# Reading the interface of a minibinder for tRNA-specific adenosine deaminase

The target is bacterial tRNA-specific adenosine deaminase.

Target sequence: MMDQEADIAAKEQKLSFSSGNSHSDWMKHALRLAENAFSEGEVPVGAIVVKDNRIIGRGYNQRERLNDPTAHAEIIAITAASGTLDDWRLDGCSLYVTKEPCSMCAGAVINSRISELIFGAYDDKKGCCGSLYQLCGDKRLDSRTAVKGGVEEQQCTAILQEFFQSQRS

Starting binder sequence: DEELKKRKLKRLYKQFAEFFKQAYKNFKEDYRKASESDKKDIEEDFILNIEPNFKKFLKIAEEIEELQ

All structures here are predicted, and every outcome rests on scoring those modelled interfaces, not on measurement.

## The second helix and its surroundings

Problem: How does a mutant with Lys8Arg, Glu44Met and Asp45Asn compare with the starting binder?

Solution: It is inferior by the score, so the start remains the parent sequence, the best design so far. Originally, binder Lys8 pairs with target Glu12, binder Glu44 with target Arg32, and binder Asp45 with target Arg32 and Arg58. The mutant cannot be placed reliably. Removing two acids that face arginines is a plausible cause, though no edit is tested alone.

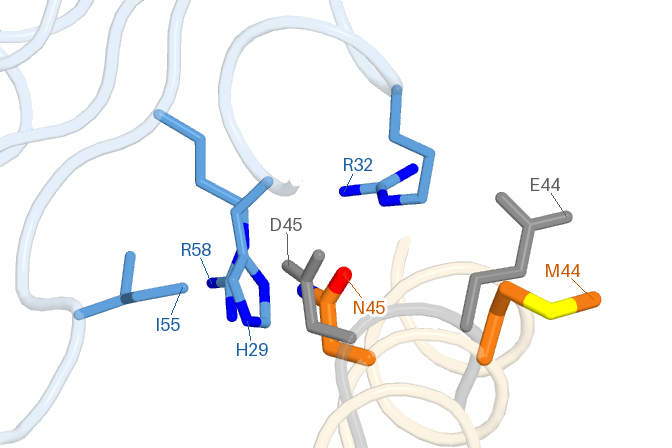
Asp45Asn and Glu44Met are overlaid on the earlier pose, with old side chains gray, new ones orange, and target His29, Arg32, Ile55 and Arg58 blue. The close-ups each come from a single predicted structure, whose polar contacts are dashed; a bond that most other predictions lack is treated as absent in the text.

Problem: What does Ile42Ser, in the second helix, do by itself?

Solution: The score rates this mutant far inferior. Binder Ile42 only grazes target Arg58, yet with serine the binding arrangement becomes uncertain. So slight a contact does not explain the drop; a small polar residue may support the binder's helix or its packing less well.

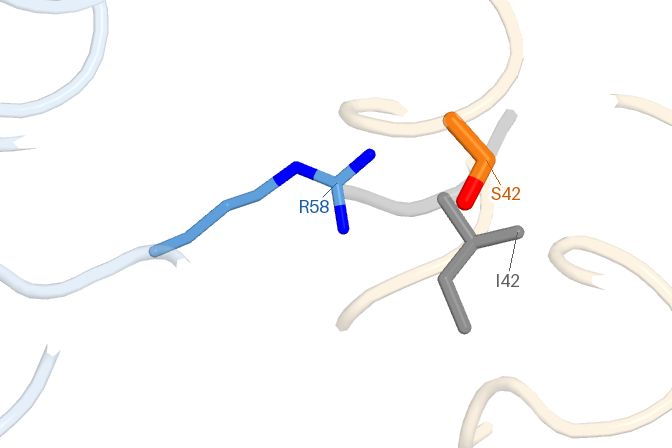
Ile42Ser is shown beside target Arg58.

Problem: How do Leu12Ala, Asn49Asp and Lys56Leu fare together?

Solution: They give an inferior score and no dependable placement. In the parent sequence, Leu12 rests against target Leu15 and Ser16, Asn49 hydrogen-bonds to target Asn21, and Lys56 brushes target Lys14 and Ser16. Shortening the leucine could cost nonpolar contact, but the two charge changes may also matter.

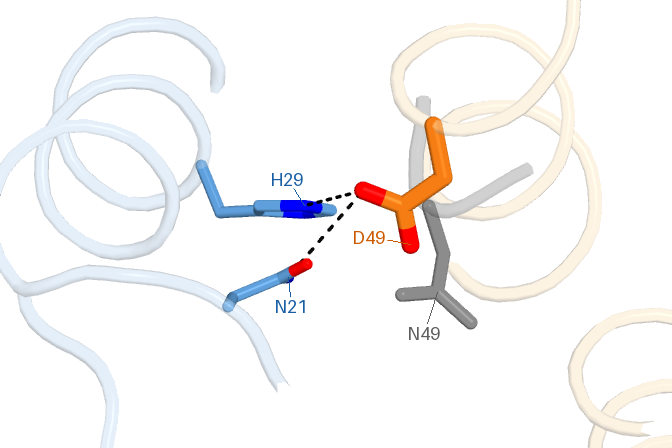
Asn49Asp appears with target Asn21 and His29.

Problem: What follows from Phe19His, Glu44Tyr and Asp45Thr?

Solution: By the score, the mutant is far inferior, and its contacts cannot be assigned. The edits replace a nonpolar ring lying against target Phe17 and remove two acids that pair with target Arg32, so separate patches probably suffer at once.

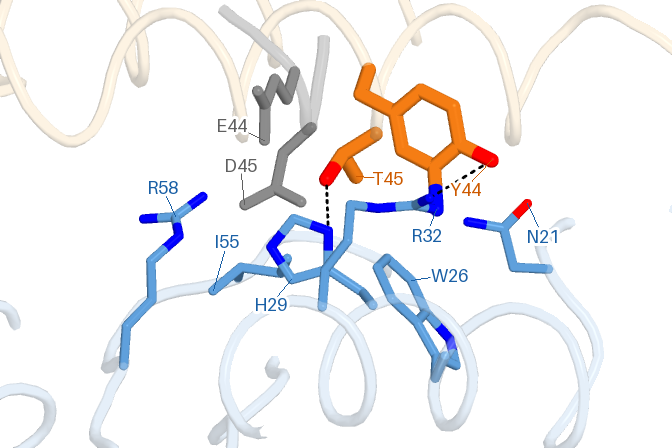
Asp45Thr and Glu44Tyr are drawn near target His29, Arg32, Ile55 and Arg58.

Problem: Where does a mutant with Asn26Trp and Asp45Leu rank?

Solution: It scores as inferior, with an unresolved position on the target. Binder Asn26 originally lies against target Arg54. Leucine cannot reproduce the salt bridges of binder Asp45 or its hydrogen bond to target His29, although the bulky tryptophan could share the blame.

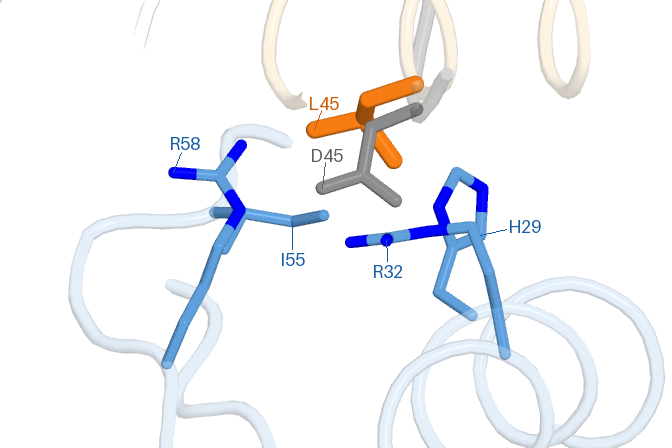
Asp45Leu is laid onto the earlier pose among target His29, Arg32, Ile55 and Arg58.

Problem: What is the effect of Ile42Val?

Solution: This mutant is superior by the score and becomes the parent sequence. Valine, one carbon smaller, skims target Arg58 just as isoleucine does. The binder shifts, however: its Arg11 meets target Glu12, its Leu12 reaches target Phe17, and its Asn49 hydrogen-bonds to target His29. The benefit therefore seems indirect.

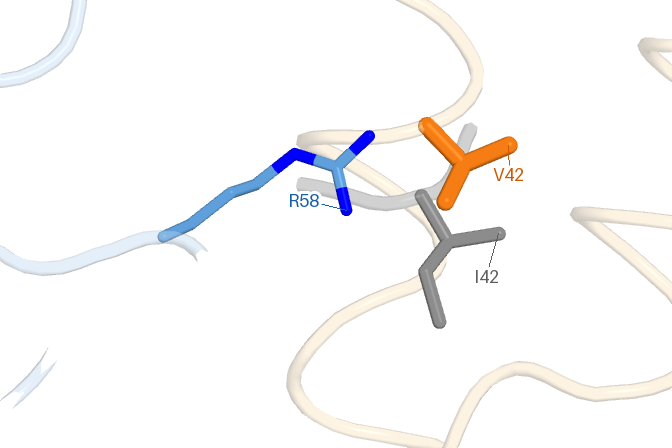
Ile42Val is shown next to target Arg58.

## The first helix and the target's N-terminal stretch

Problem: How does the binder respond to Phe16Asn and Asn26Leu?

Solution: The result is far inferior by the score, and no trustworthy complex emerges. In the parent sequence, Phe16 sits against target Phe17 and Asn26 against target Arg54. Trading an aromatic ring for a small amide likely undermines nonpolar packing, though the edit at binder position 26 may contribute.

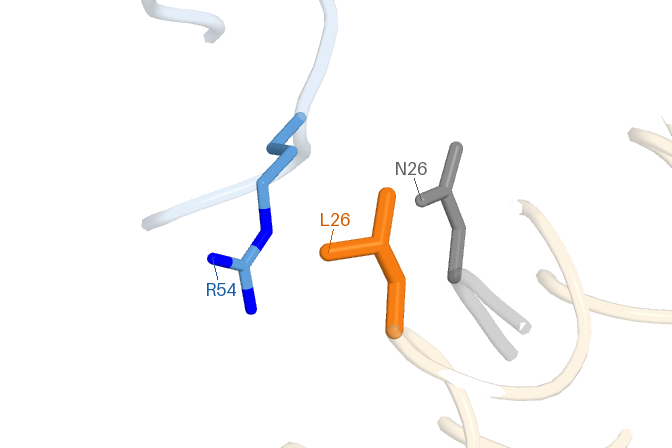
Asn26Leu appears beside target Arg54.

Problem: Does Lys8Ile change the ranking?

Solution: The score is essentially level, and the edit is not kept. Binder Lys8 now only brushes target Ile8 and Glu12, whereas isoleucine settles against target Ile8. Elsewhere, binder Leu12 gains target Leu15, while binder Ile60 exchanges that partner for target Lys14. The rearrangement brings no evident net benefit.

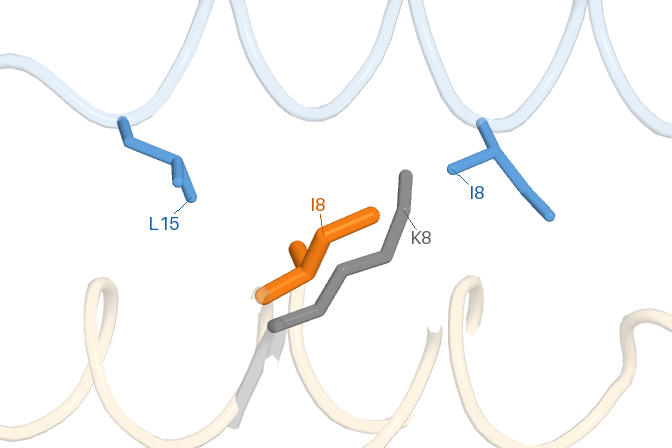
Lys8Ile is shown with target Ile8 and Leu15, the old binder overlaid on the new pose.

Problem: What about Lys8His combined with Phe16Leu?

Solution: This pair is inferior by the score. Histidine remains peripheral, skimming target Glu12 and Leu15. Binder Leu16 still meets target Phe17, but binder Leu12 moves from that ring to target Leu15, and binder Lys59 approaches the like charge of target Lys14. Poorer packing around the ring and added repulsion are both possible causes.

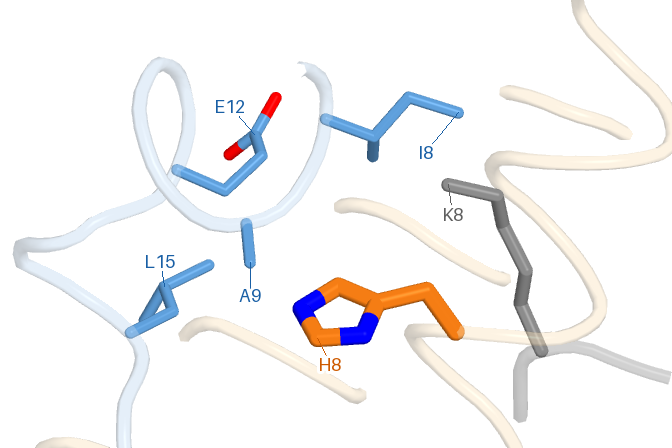
Lys8His is drawn with target Ile8, Glu12 and Leu15, the old binder laid onto the new pose.

Problem: How does a mutant carrying Arg11Met, Glu44Pro and Lys56Ser perform?

Solution: Its score is far inferior, and its docking is uncertain. The edits remove salt bridges from binder Arg11 to target Glu12 and from binder Glu44 to target Arg32. They also replace binder Lys56, which hydrogen-bonds to the backbone of target Ser16 and leans on target Phe17. Proline, lacking a backbone amide hydrogen, may additionally disturb the second helix.

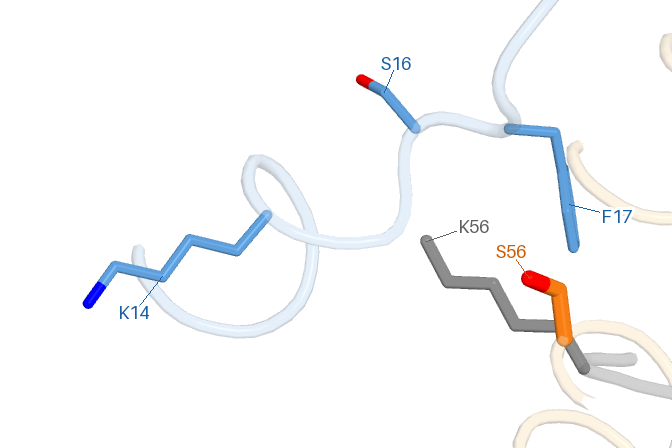
Lys56Ser is overlaid on the earlier pose near target Lys14, Ser16 and Phe17.

Problem: What does Leu4Val do near the binder's N-terminus?

Solution: The mutant roughly ties with the parent sequence, which stays. Binder Leu4 touches target Ile8, while the shorter valine finds no consistent partner. This outlying contact appears dispensable.

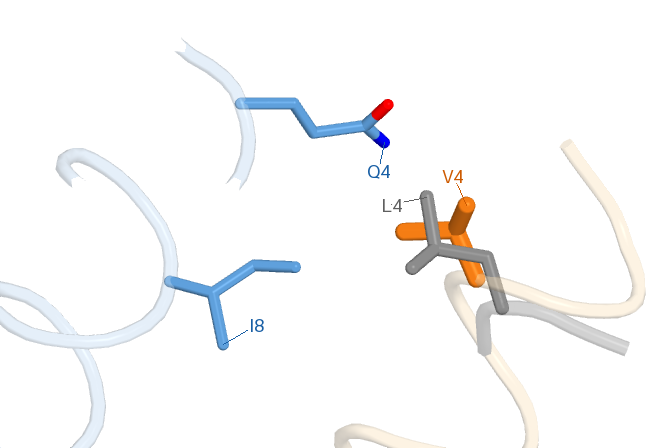
Leu4Val appears with target Gln4 and Ile8.

## The second helix opposite target Asn21, Asp25 and Arg58

Problem: What comes of Val42Tyr together with Pro52Ile?

Solution: The mutant is far superior by the score, and both edits enter the parent sequence. Binder Tyr42 lies against target Arg58, which valine hardly reaches. Where proline only grazes target Asp25, binder Ile52 fits against target Asp25 and Lys28. Binder Lys56 also gains a salt bridge to target Asp25, and binder Gln15 and Ile60 make new contacts with target Phe17, although binder Asn49 loses its hydrogen bonds. Replacing proline may regularize the helix as well as add surface, but neither edit can be credited alone.

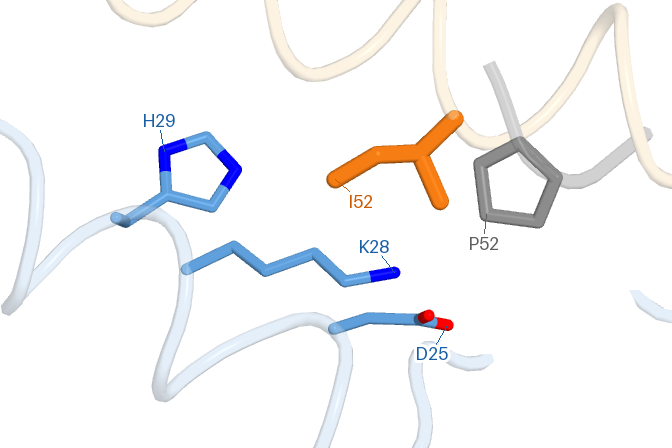
Pro52Ile is shown with target Asp25, Lys28 and His29.

Problem: How do Glu29Arg, Asn49Asp and Phe57Arg compare with this parent sequence?

Solution: Together they are inferior by the score. Binder Asp49 hydrogen-bonds to target Asn21 and His29, which asparagine only skims, but binder Arg29 brings positive charge against target Arg54. Binder position 57 moves from the edge of target Phe17 to target Leu15, and in the shifted complex binder Gln15 and Phe16 lose target Phe17. These costs presumably outweigh the new hydrogen bonds.

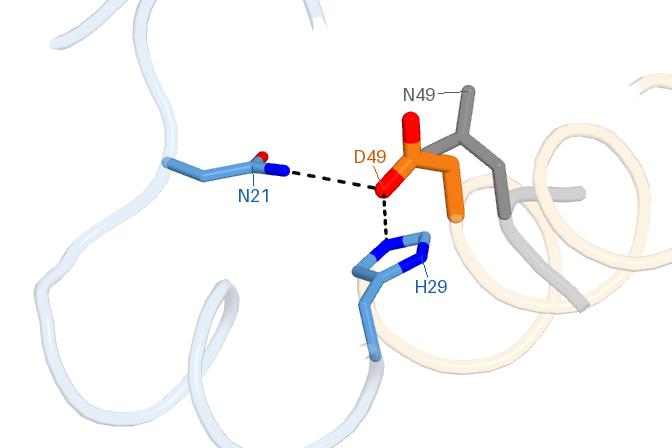
Asn49Asp is drawn beside target Asn21 and His29.

Problem: What happens with Asn49Tyr alone?

Solution: The score is about unchanged, so asparagine stays. Tyrosine replaces glancing contacts with packing against target Asn21 and Trp26 and a hydrogen bond to target Asn53. A ring evidently fits here, but the contacts do not explain why it earns nothing.

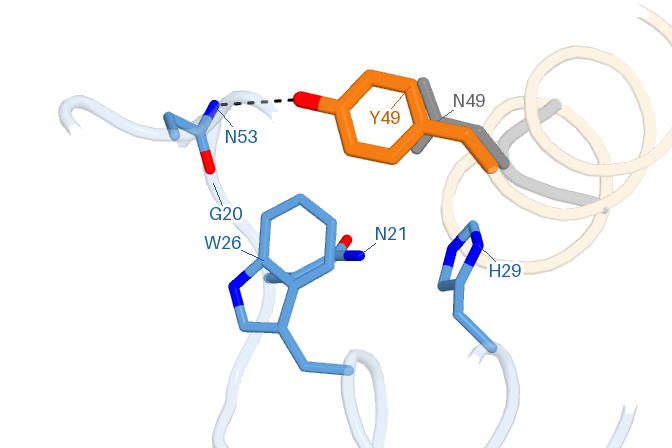
Asn49Tyr appears among target Asn21, Trp26, His29 and Asn53.

Problem: Where do Tyr42Val, Glu44Lys and Asn49Phe leave the design?

Solution: The score finds this mutant superior, and all three edits carry forward. Binder Phe49 nestles against target Asn21 and Trp26. Binder Val42 gives up most contact with target Arg58, and binder Lys44 still touches target Arg32 but swaps a salt bridge for like charges. Meanwhile, binder Asp41 gains packing with target Arg32 and a hydrogen bond to target Asn36, and binder Asp45 takes over its packing against target Arg58. The gains may offset the apparent costs, but the edits' separate effects are unknown.

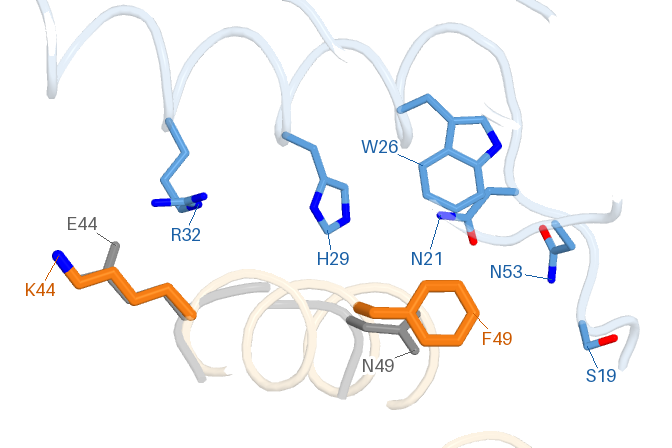
Asn49Phe and Glu44Lys are shown with target Asn21, Trp26, His29 and Arg32.

Problem: What does Val42Ile do in this setting?

Solution: The two designs are comparable by the score, and valine is retained. Either side chain only brushes target Arg58. Valine's earlier advantage therefore seems to depend on the surrounding sequence.

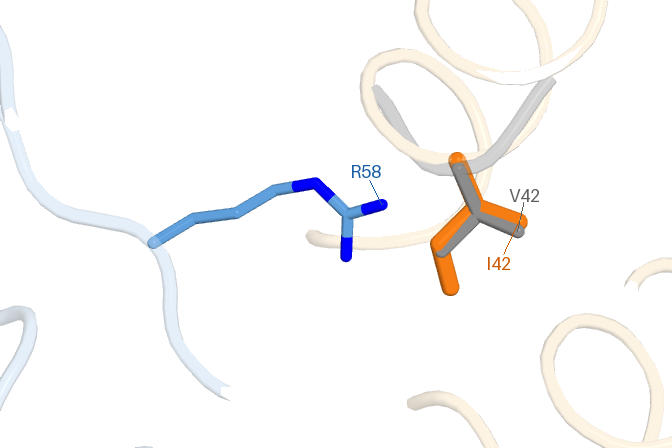
Val42Ile is drawn next to target Arg58.

## The whole interface

The best design carries Ile42Val, Glu44Lys, Asn49Phe and Pro52Ile. It is far superior to the start by the score, and its interface is predicted with confidence.

Final binder sequence: DEELKKRKLKRLYKQFAEFFKQAYKNFKEDYRKASESDKKDVEKDFILFIEINFKKFLKIAEEIEELQ

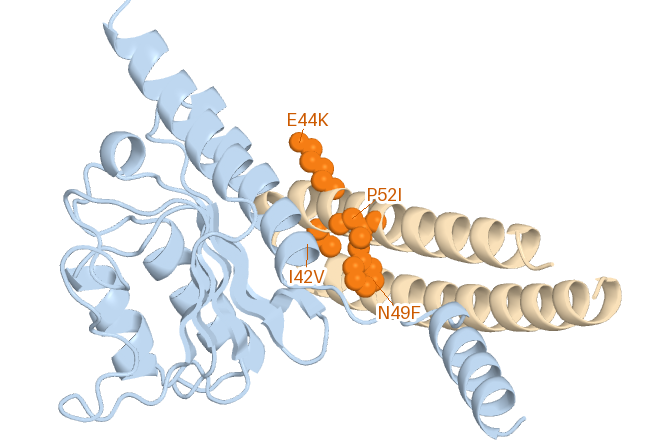
The final complex shows the target in pale blue and the binder in pale orange, with side chains that differ from the start as orange spheres.

The predictions favor a largely nonpolar cradle for target Phe17, built from binder Phe16, Phe19, Phe57 and Ile60, with binder Gln15 hydrogen-bonding to that residue's backbone. They also favor acids facing the target's arginines: binder Asp41 and Asp45 at target Arg32, Asp45 again at target Arg58, and binder Glu29 and Asp30 at target Arg54. The acid at binder position 44 appears replaceable.

Between these patches, the preferred model sets binder Ile52 against target Asp25 and Lys28, binder Phe49 against target Trp26, and binder Lys56 in a salt bridge with target Asp25, although the support comes from combined edits. Binder position 42 accepts valine, isoleucine or tyrosine, and positions 4 and 8 tolerate the single nonpolar edits tried.

The predictions disfavor serine at binder position 42. They also disfavor combinations that remove binder Asp45, strip aromatic rings from around target Phe17, put proline at binder position 44, or bring an arginine up to target Arg54.